The target was a putative bacterial pterin-4-alpha-carbinolamine dehydratase.

Its sequence: MEKLSVTEIETKLKTLDSWEYIDGAIETSLEFGNFKEAFATMTRIAFECELQGHHPDWSNVYKSLNIRLNTHDAGGVTEKDFKLAKAIENIVFGE

The starting antibody Fv, numbered sequentially along each chain: VH: QVQLVQSGAEVKKPGSSVKVSCKASGYDFGGVYISWVRQAPGQGLEYLGIILLQNGYTNYNEKFKGRVTITADKSTSTAYMELSSLRSEDTAVYYCARGRFNPIVHVNAKYVWGQGTMVTVSS VL: DVVMTQSPLSLPVTLGQPASISCRSSQSLVDSDGYTNLYWFQQRPGQSPRRLIYEVSYRDSGVPDRFSGSGSGTDFTLKISRVEAEDVGVYYCMQFTGFTQTFGQGTKLEIK

This is the structural model for those sequences.
Amino acid sequence: MEKLSVTEIETKLKTLDSWEYIDGAIETSLEFGNFKEAFATMTRIAFECELQGHHPDWSNVYKSLNIRLNTHDAGGVTEKDFKLAKAIENIVFGE
Amino acid sequence: QVQLVQSGAEVKKPGSSVKVSCKASGYDFGGVYISWVRQAPGQGLEYLGIILLQNGYTNYNEKFKGRVTITADKSTSTAYMELSSLRSEDTAVYYCARGRFNPIVHVNAKYVWGQGTMVTVSS
Amino acid sequence: DVVMTQSPLSLPVTLGQPASISCRSSQSLVDSDGYTNLYWFQQRPGQSPRRLIYEVSYRDSGVPDRFSGSGSGTDFTLKISRVEAEDVGVYYCMQFTGFTQTFGQGTKLEIK
């Protein structure tokens, strides 16, 4: 799996609603109404991560969730990151 | 990428109707809404109404209720705004704008405007 | 109905200087979840509008950090810390409550 060029990342980001390229990763920030909703959404994302075999670098403080995706072995962002990012958007927006 | 492409300019007579289309690129419907906004020459922005694409729910600016009808065709990813009983003061550029409603999370989703459709009502 | 009032309506600014635009709503824009449904748009000459700020203070992707939003309840401000030539255009605040949108009258920003 090879890392994408910045041009390729920018092109693929046009297909996503809520992600940005920041410091070698694609990133999104989510704010929930409460912690239960944040944790439930993280749980749904975790099941998708296991299905794809790919996992985010993410942090949760109370009802806030920040998600960063890159592919450590490739030293950057790959198609795996975009596949997972799209699945996360589908979970968040109810697709 | 998320883009909205609107139908071309129209010239209409008073008393007639106009129907403007707004085709969304991308095929996601979860939480997506289309709002319609017009701008008369040299004037500010004026809201007409909104449609939620997933379930067809609509809400209209009371000023235009009875003259405006907003619909959508999910199979073609296209929203429509129809304004009836046209008057010269309805001459404006009509915009569609797309946002994404999120029932359980606050997230920055892209907000996109169409290129605008000029509707000229000549008396 | 919610009324949105902007001031000033015309804002000539020297290049590189700060600019400030006020927006006042006739009623609170805070919803039942505690979010404030106030948005800022920029319309450059001859272009469709674009969103700059969502929910009072959050910048859209790609919006320069010289733009900032603030305020609460009924009283809101858009600030540009250093105006650049590309900032020329009309700025609108908008409220979005109850699936209804209301725009302010617009503020025309010009370089003097």

All the structures and shifts in binding here came from computation, and none from experiment.

## Candidate 1: light-chain Y35Q

We began in CDR-L1, where light-chain Y35Q underperformed the starting design, our first baseline, in silico. The tyrosine had only grazed target Glu31, yet with glutamine the complex could not be modelled reliably. Perhaps the ring mattered more than its faint contact suggested.

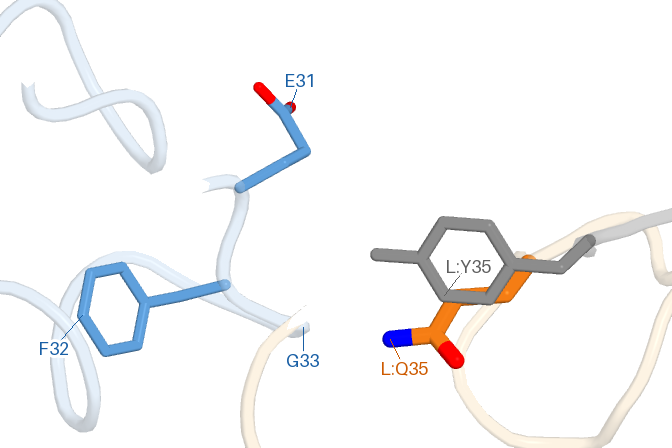
Light-chain Y35Q beside target Glu31, Phe32 and Gly33, with the old side chain gray, the new one orange and target residues blue. Only one of the repeated predictions is pictured each time, with dashes for its possible hydrogen bonds; the text counts only contacts that most of the models share.

## Candidate 2: heavy-chain V105W

Heavy-chain V105W, in CDR-H3, also underperformed in silico. Valine had rested against target Leu30, Glu31 and Phe32, while tryptophan gave no trustworthy pose. Both are hydrophobic, so bulk was the likely problem.

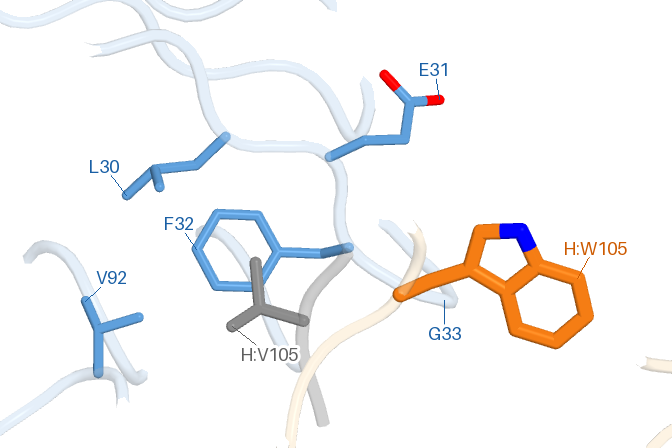
Heavy-chain V105W with target Leu30, Glu31, Phe32, Gly33 and Val92.

## Candidate 3: heavy-chain V105K

With heavy-chain V105K, the design underperformed in silico, and its placement was uncertain. Burying a charge is costly, so lysine probably made a poor substitute for valine against the target's nonpolar Leu30 and Phe32.

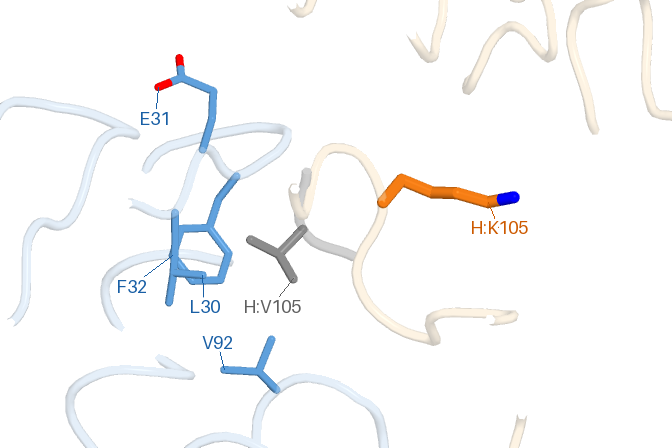
Heavy-chain V105K with target Leu30, Glu31, Phe32 and Val92.

## Candidate 4: heavy-chain R98Y

Next came heavy-chain R98Y, which underperformed the baseline in silico. From the base of CDR-H3, arginine had formed a salt bridge with target Asp17. No dependable structure emerged for tyrosine, but losing that charge pair was a plausible cause.

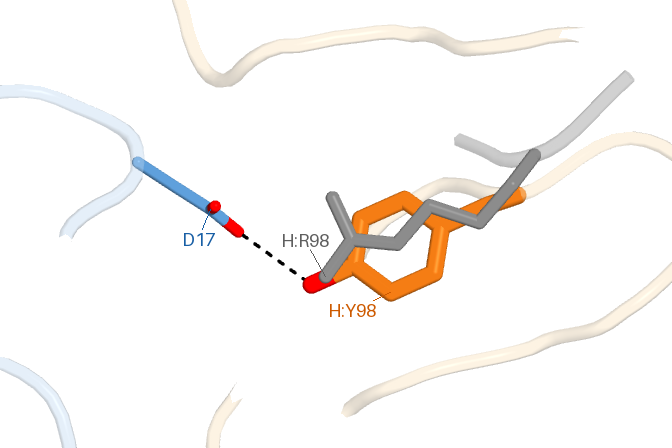
Heavy-chain R98Y beside target Asp17.

## Candidate 5: light-chain Y35F

Light-chain Y35F outperformed the starting design in silico and became the baseline. Where tyrosine had skimmed target Glu31, phenylalanine settled against both Glu31 and Phe32. Removing the hydroxyl apparently let the ring fit more closely. Elsewhere, heavy-chain Gln1 gained a backbone-to-backbone hydrogen bond with target Lys14.

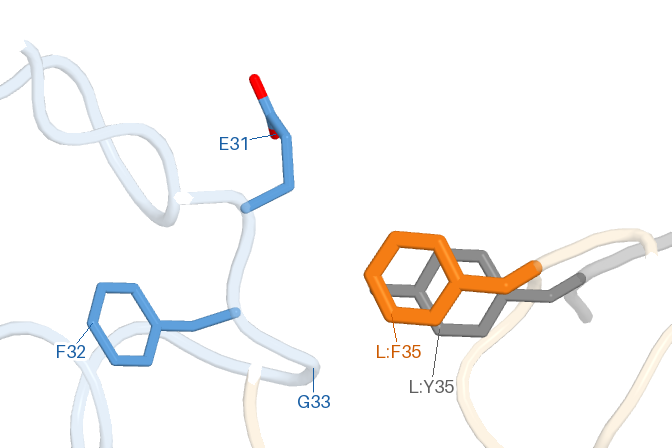
Light-chain Y35F with target Glu31, Phe32 and Gly33.

## Candidate 6: heavy-chain H106R

Back in CDR-H3, heavy-chain H106R outperformed in silico and was carried forward. Histidine and arginine made the same backbone-to-backbone hydrogen bond with target Glu31, so that contact did not explain the gain. The effect may have been indirect, since light-chain Phe35 now also reached target Gly33.

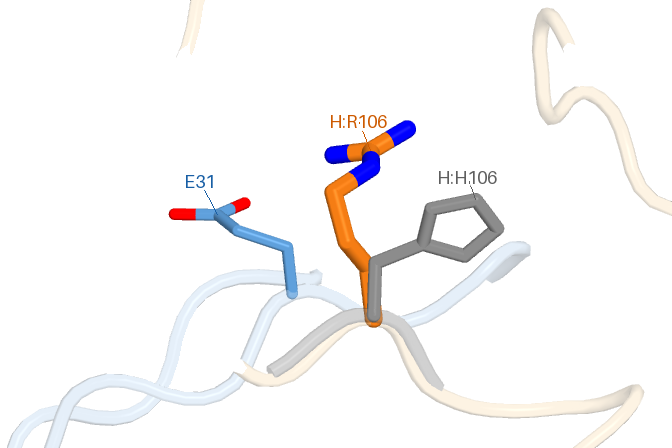
Heavy-chain H106R beside target Glu31.

## Candidate 7: light-chain F35H

The light-chain swap F35H underperformed by a wide margin in silico. Phenylalanine had lain across target Glu31, Phe32 and Gly33, whereas histidine left the pose in doubt. Taken with glutamine and tyrosine, this suggested that the patch preferred a wholly nonpolar ring.

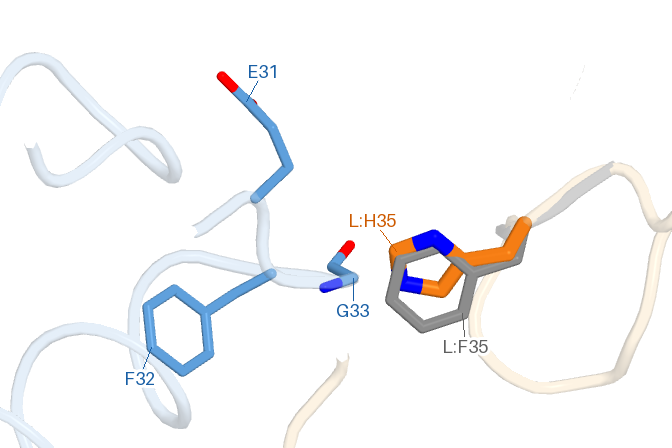
Light-chain F35H, overlaid on the baseline's pose, with target Glu31, Phe32 and Gly33.

## Candidate 8: heavy-chain R100D

Heavy-chain R100D reversed a charge in CDR-H3 and underperformed severely in silico. Arginine had formed salt bridges with target Asp17 and Glu95 while leaning on Phe93. The variant could not be placed with confidence, but aspartate would be expected to repel those same acids.

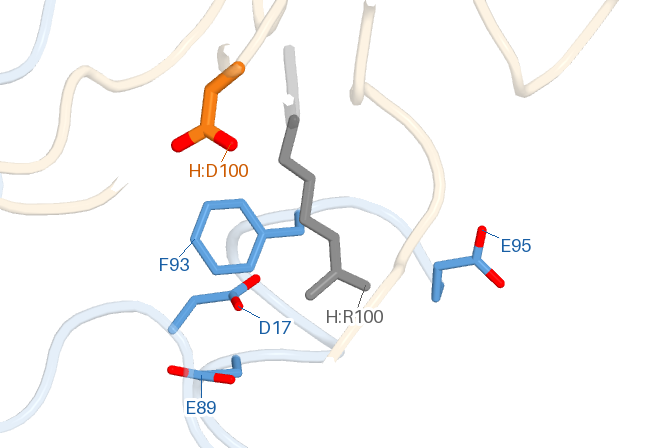
Heavy-chain R100D with target Asp17, Glu89, Phe93 and Glu95.

## Candidate 9: heavy-chain F29N

In CDR-H1, heavy-chain F29N came out about level in silico and was not kept. Phenylalanine's backbone had hydrogen-bonded to target Glu95, which asparagine only brushed. Heavy-chain Lys110 also lost its bond to the backbone of target Lys14. Neither link seemed decisive.

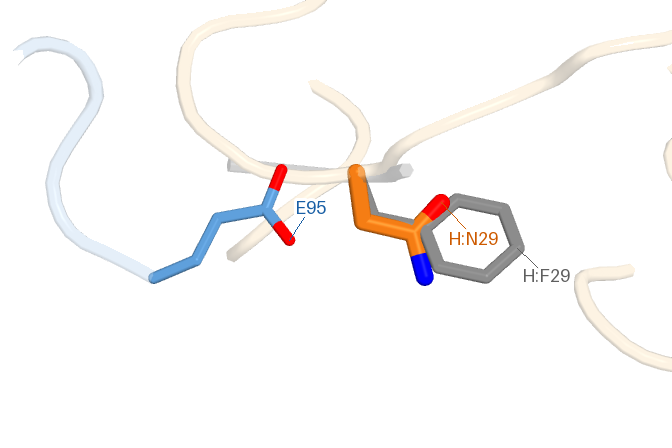
Heavy-chain F29N beside target Glu95.

## Candidate 10: heavy-chain V105W

Tried on the updated baseline, heavy-chain V105W underperformed heavily in silico. Valine had been nestled against target Leu30 and Phe32, and tryptophan again yielded no reliable complex. The swaps adopted in between had apparently made no room for a large ring.

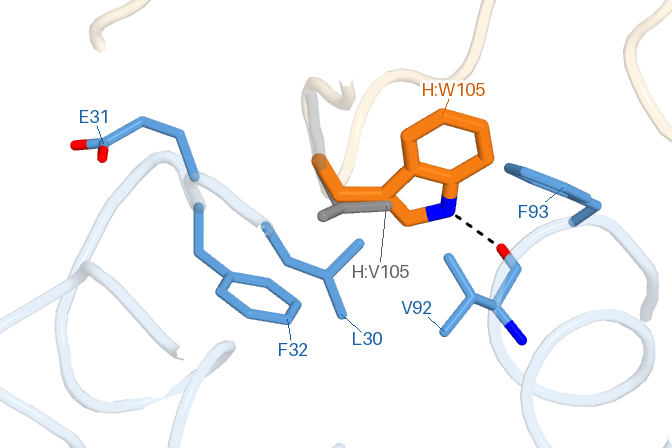
Heavy-chain V105W with target Leu30, Glu31, Phe32, Val92 and Phe93.

## Candidate 11: heavy-chain K110S

Heavy-chain K110S, in CDR-H3, greatly underperformed in silico. Lysine had hydrogen-bonded to the backbone of target Lys14 and Leu16. Serine kept the backbone pairing with target Asp17 and bonded further to that residue, but was presumably too short to reach the others.

Elsewhere, heavy-chain Gln1, Phe29 and Ala109 lost contacts with target Lys14, Glu95 and Asp17, respectively. A new hydrogen bond from light-chain Tyr58 to target Glu31 evidently did not compensate.

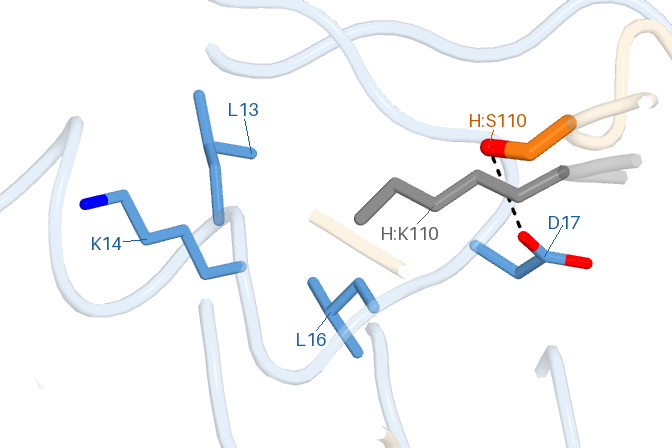
Heavy-chain K110S with target Leu13, Lys14, Leu16 and Asp17.

## Candidate 12: heavy-chain I104R

With heavy-chain I104R in CDR-H3, the design outperformed in silico, and the swap joined the baseline. Isoleucine had touched target Glu37 and made a backbone hydrogen bond with Gly33. Arginine gave up that bond but stayed against Glu37 and formed a salt bridge with it, likely a better match for an acidic neighbour.

Heavy-chain Arg100 also gained a salt bridge with target Glu89. Meanwhile, target Glu95 lost its bonds to the backbone of heavy-chain Phe29 and Gly30, along with its proximity to the like-charged heavy-chain Asp28.

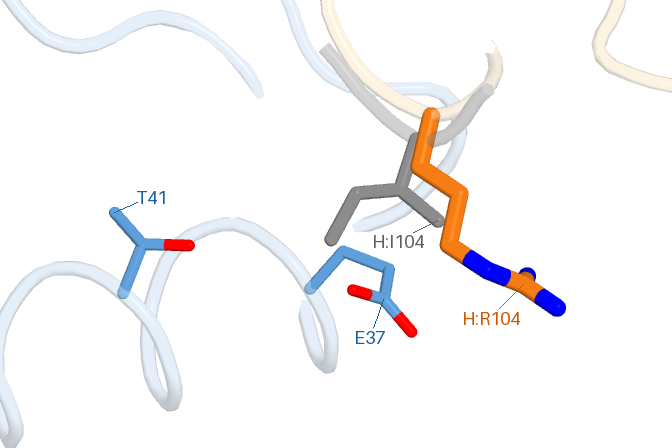
Heavy-chain I104R with target Glu37 and Thr41.

## Candidate 13: heavy-chain K110M

The heavy-chain swap K110M underperformed sharply in silico. In this baseline, lysine had donated hydrogen bonds to the backbone of target Leu13, Lys14 and Leu16. Methionine, nearly as long but unable to donate such bonds, gave no convincing pose. Alongside serine, this implied that both reach and the charged amine mattered.

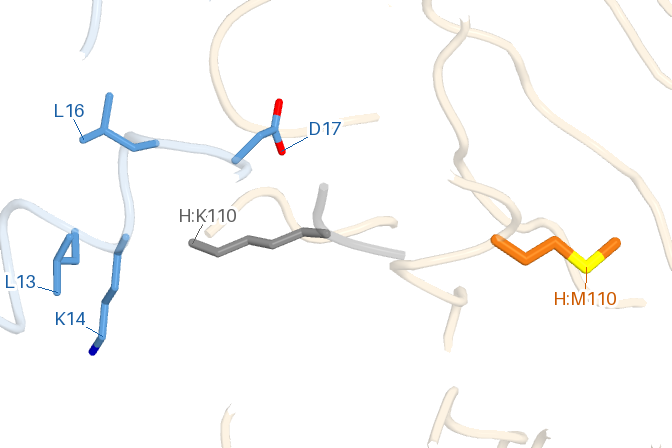
Heavy-chain K110M, overlaid on the baseline's pose, with target Leu13, Lys14, Leu16 and Asp17.

## Candidate 14: light-chain D33Y

Light-chain D33Y, in CDR-L1, outperformed in silico and was adopted. Both residues made only glancing contact with target Gly33, and heavy-chain Ala109 lost touch with target Phe93, so the contacts left the gain unexplained. Shedding a negative charge near an acidic surface may have helped.

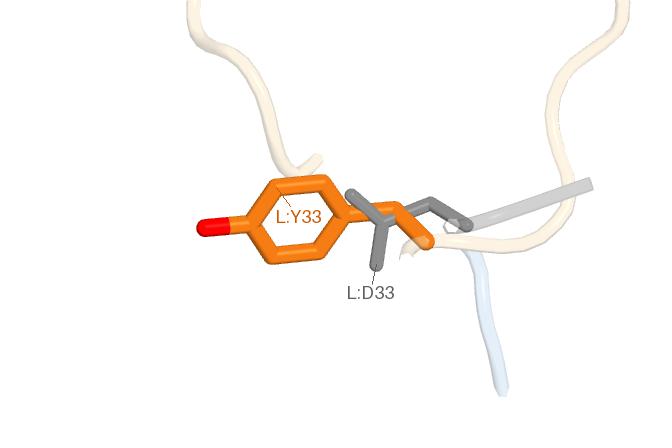
Light-chain D33Y, with no target residue near enough to be drawn.

## Candidate 15: light-chain S61M

Over in CDR-L2, light-chain S61M roughly matched the baseline in silico, and serine stayed. Its hydrogen bond to target Glu20 had given way to methionine lying against the same residue, seemingly an even trade.

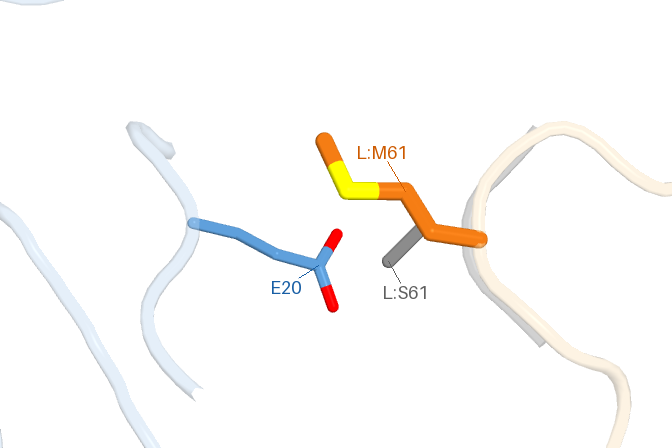
Light-chain S61M beside target Glu20.

## Candidate 16: heavy-chain R98Y

Heavy-chain R98Y returned on the newer baseline and underperformed it by a long way in silico. Tyrosine hydrogen-bonded to target Asp17 where arginine had made a salt bridge, and heavy-chain Arg100 lost its bridge to target Glu89. Heavy-chain Asp28 no longer sat near the like charge of target Asp17, but even with that relief, a neutral bond appeared insufficient.

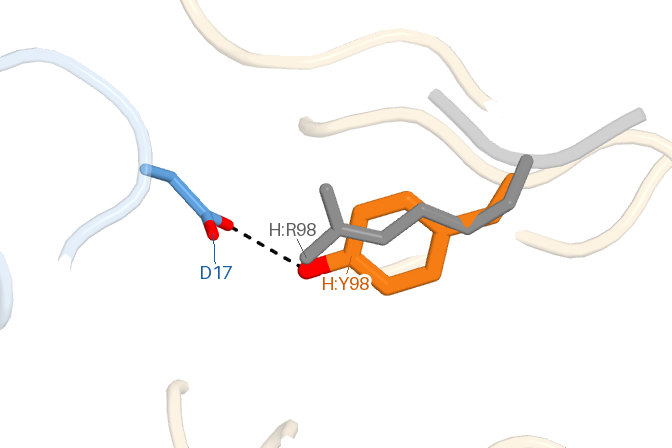
Heavy-chain R98Y with target Asp17.

## Candidate 17: heavy-chain R106N

Heavy-chain R106N made little difference in silico, so the baseline kept arginine. Asparagine preserved the backbone bond with target Glu31 and also rested against that residue, while light-chain Phe35 lost its contact with target Gly33. Neither that contact nor the positive charge therefore looked essential, and arginine's earlier advantage over histidine remained unclear.

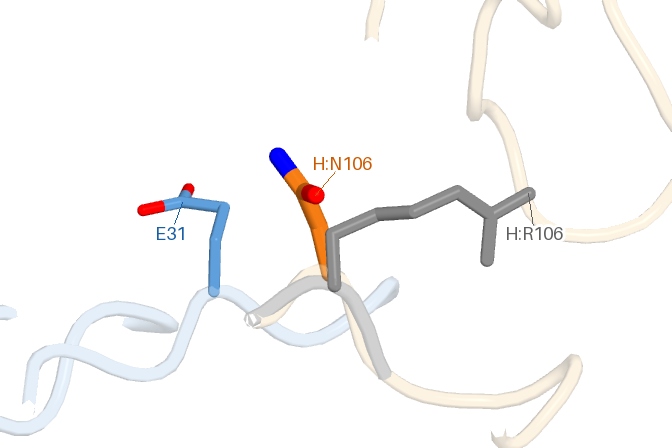
Heavy-chain R106N beside target Glu31.

## Candidate 18: heavy-chain R98A

With heavy-chain R98A, the design underperformed drastically in silico. The salt bridge to target Asp17 vanished, and alanine found no lasting contact. Heavy-chain Ala109 regained target Phe93, and heavy-chain Asp28 was no longer near target Asp17, but neither seemed to offset the missing charge.

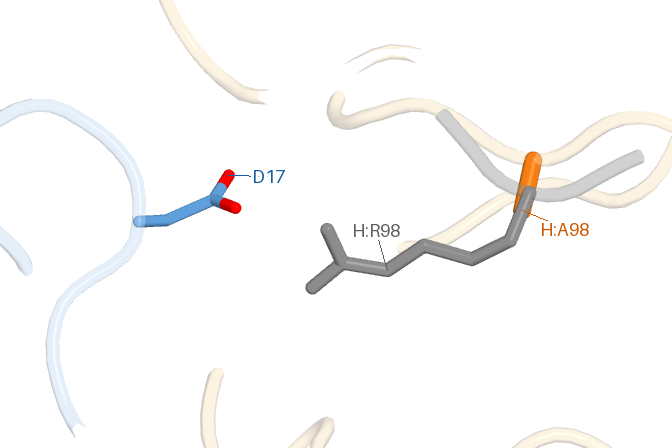
Heavy-chain R98A beside target Asp17.

## The resulting design

The best design overall combined heavy-chain I104R and H106R with light-chain D33Y and Y35F. It far outperformed the start in silico, and its interface was predicted with confidence.

Its sequence: VH: QVQLVQSGAEVKKPGSSVKVSCKASGYDFGGVYISWVRQAPGQGLEYLGIILLQNGYTNYNEKFKGRVTITADKSTSTAYMELSSLRSEDTAVYYCARGRFNPRVRVNAKYVWGQGTMVTVSS VL: DVVMTQSPLSLPVTLGQPASISCRSSQSLVDSYGFTNLYWFQQRPGQSPRRLIYEVSYRDSGVPDRFSGSGSGTDFTLKISRVEAEDVGVYYCMQFTGFTQTFGQGTKLEIK

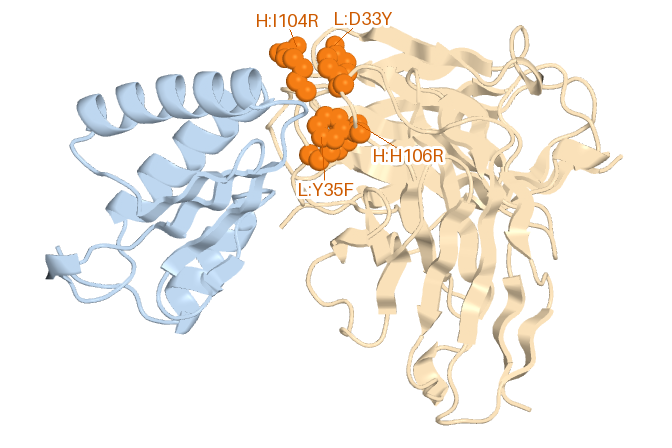
The whole final complex, with the target pale blue, the binder pale orange and side chains that differ from the start as orange spheres.

So what did this target want? The predictions favored a positively charged CDR-H3 facing its acidic surface. Heavy-chain Arg98 paired with target Asp17, heavy-chain Arg100 with target Asp17, Glu89 and Glu95, and heavy-chain Arg104 with target Glu37. Heavy-chain Lys110 supplied a long, amine-tipped side chain for the target backbone at Leu13, Lys14 and Leu16.

Around target Leu30 and Phe32, they favored nonpolar residues that fit: a compact valine at heavy-chain 105 and a phenylalanine at light-chain 35. Heavy-chain Val107 lay against target Leu30 and Phe93 but was never varied. Tyrosine was preferred to aspartate at light-chain 33, for uncertain reasons. There was more latitude at heavy-chain 106, which bonded through its backbone and took arginine or asparagine, while heavy-chain 29 and light-chain 61 each tolerated the swap tried.

The predictions argued against removing the charge at heavy-chain 98 or 110, reversing it at heavy-chain 100, putting bulk or charge at heavy-chain 105, and placing a polar side chain at light-chain 35.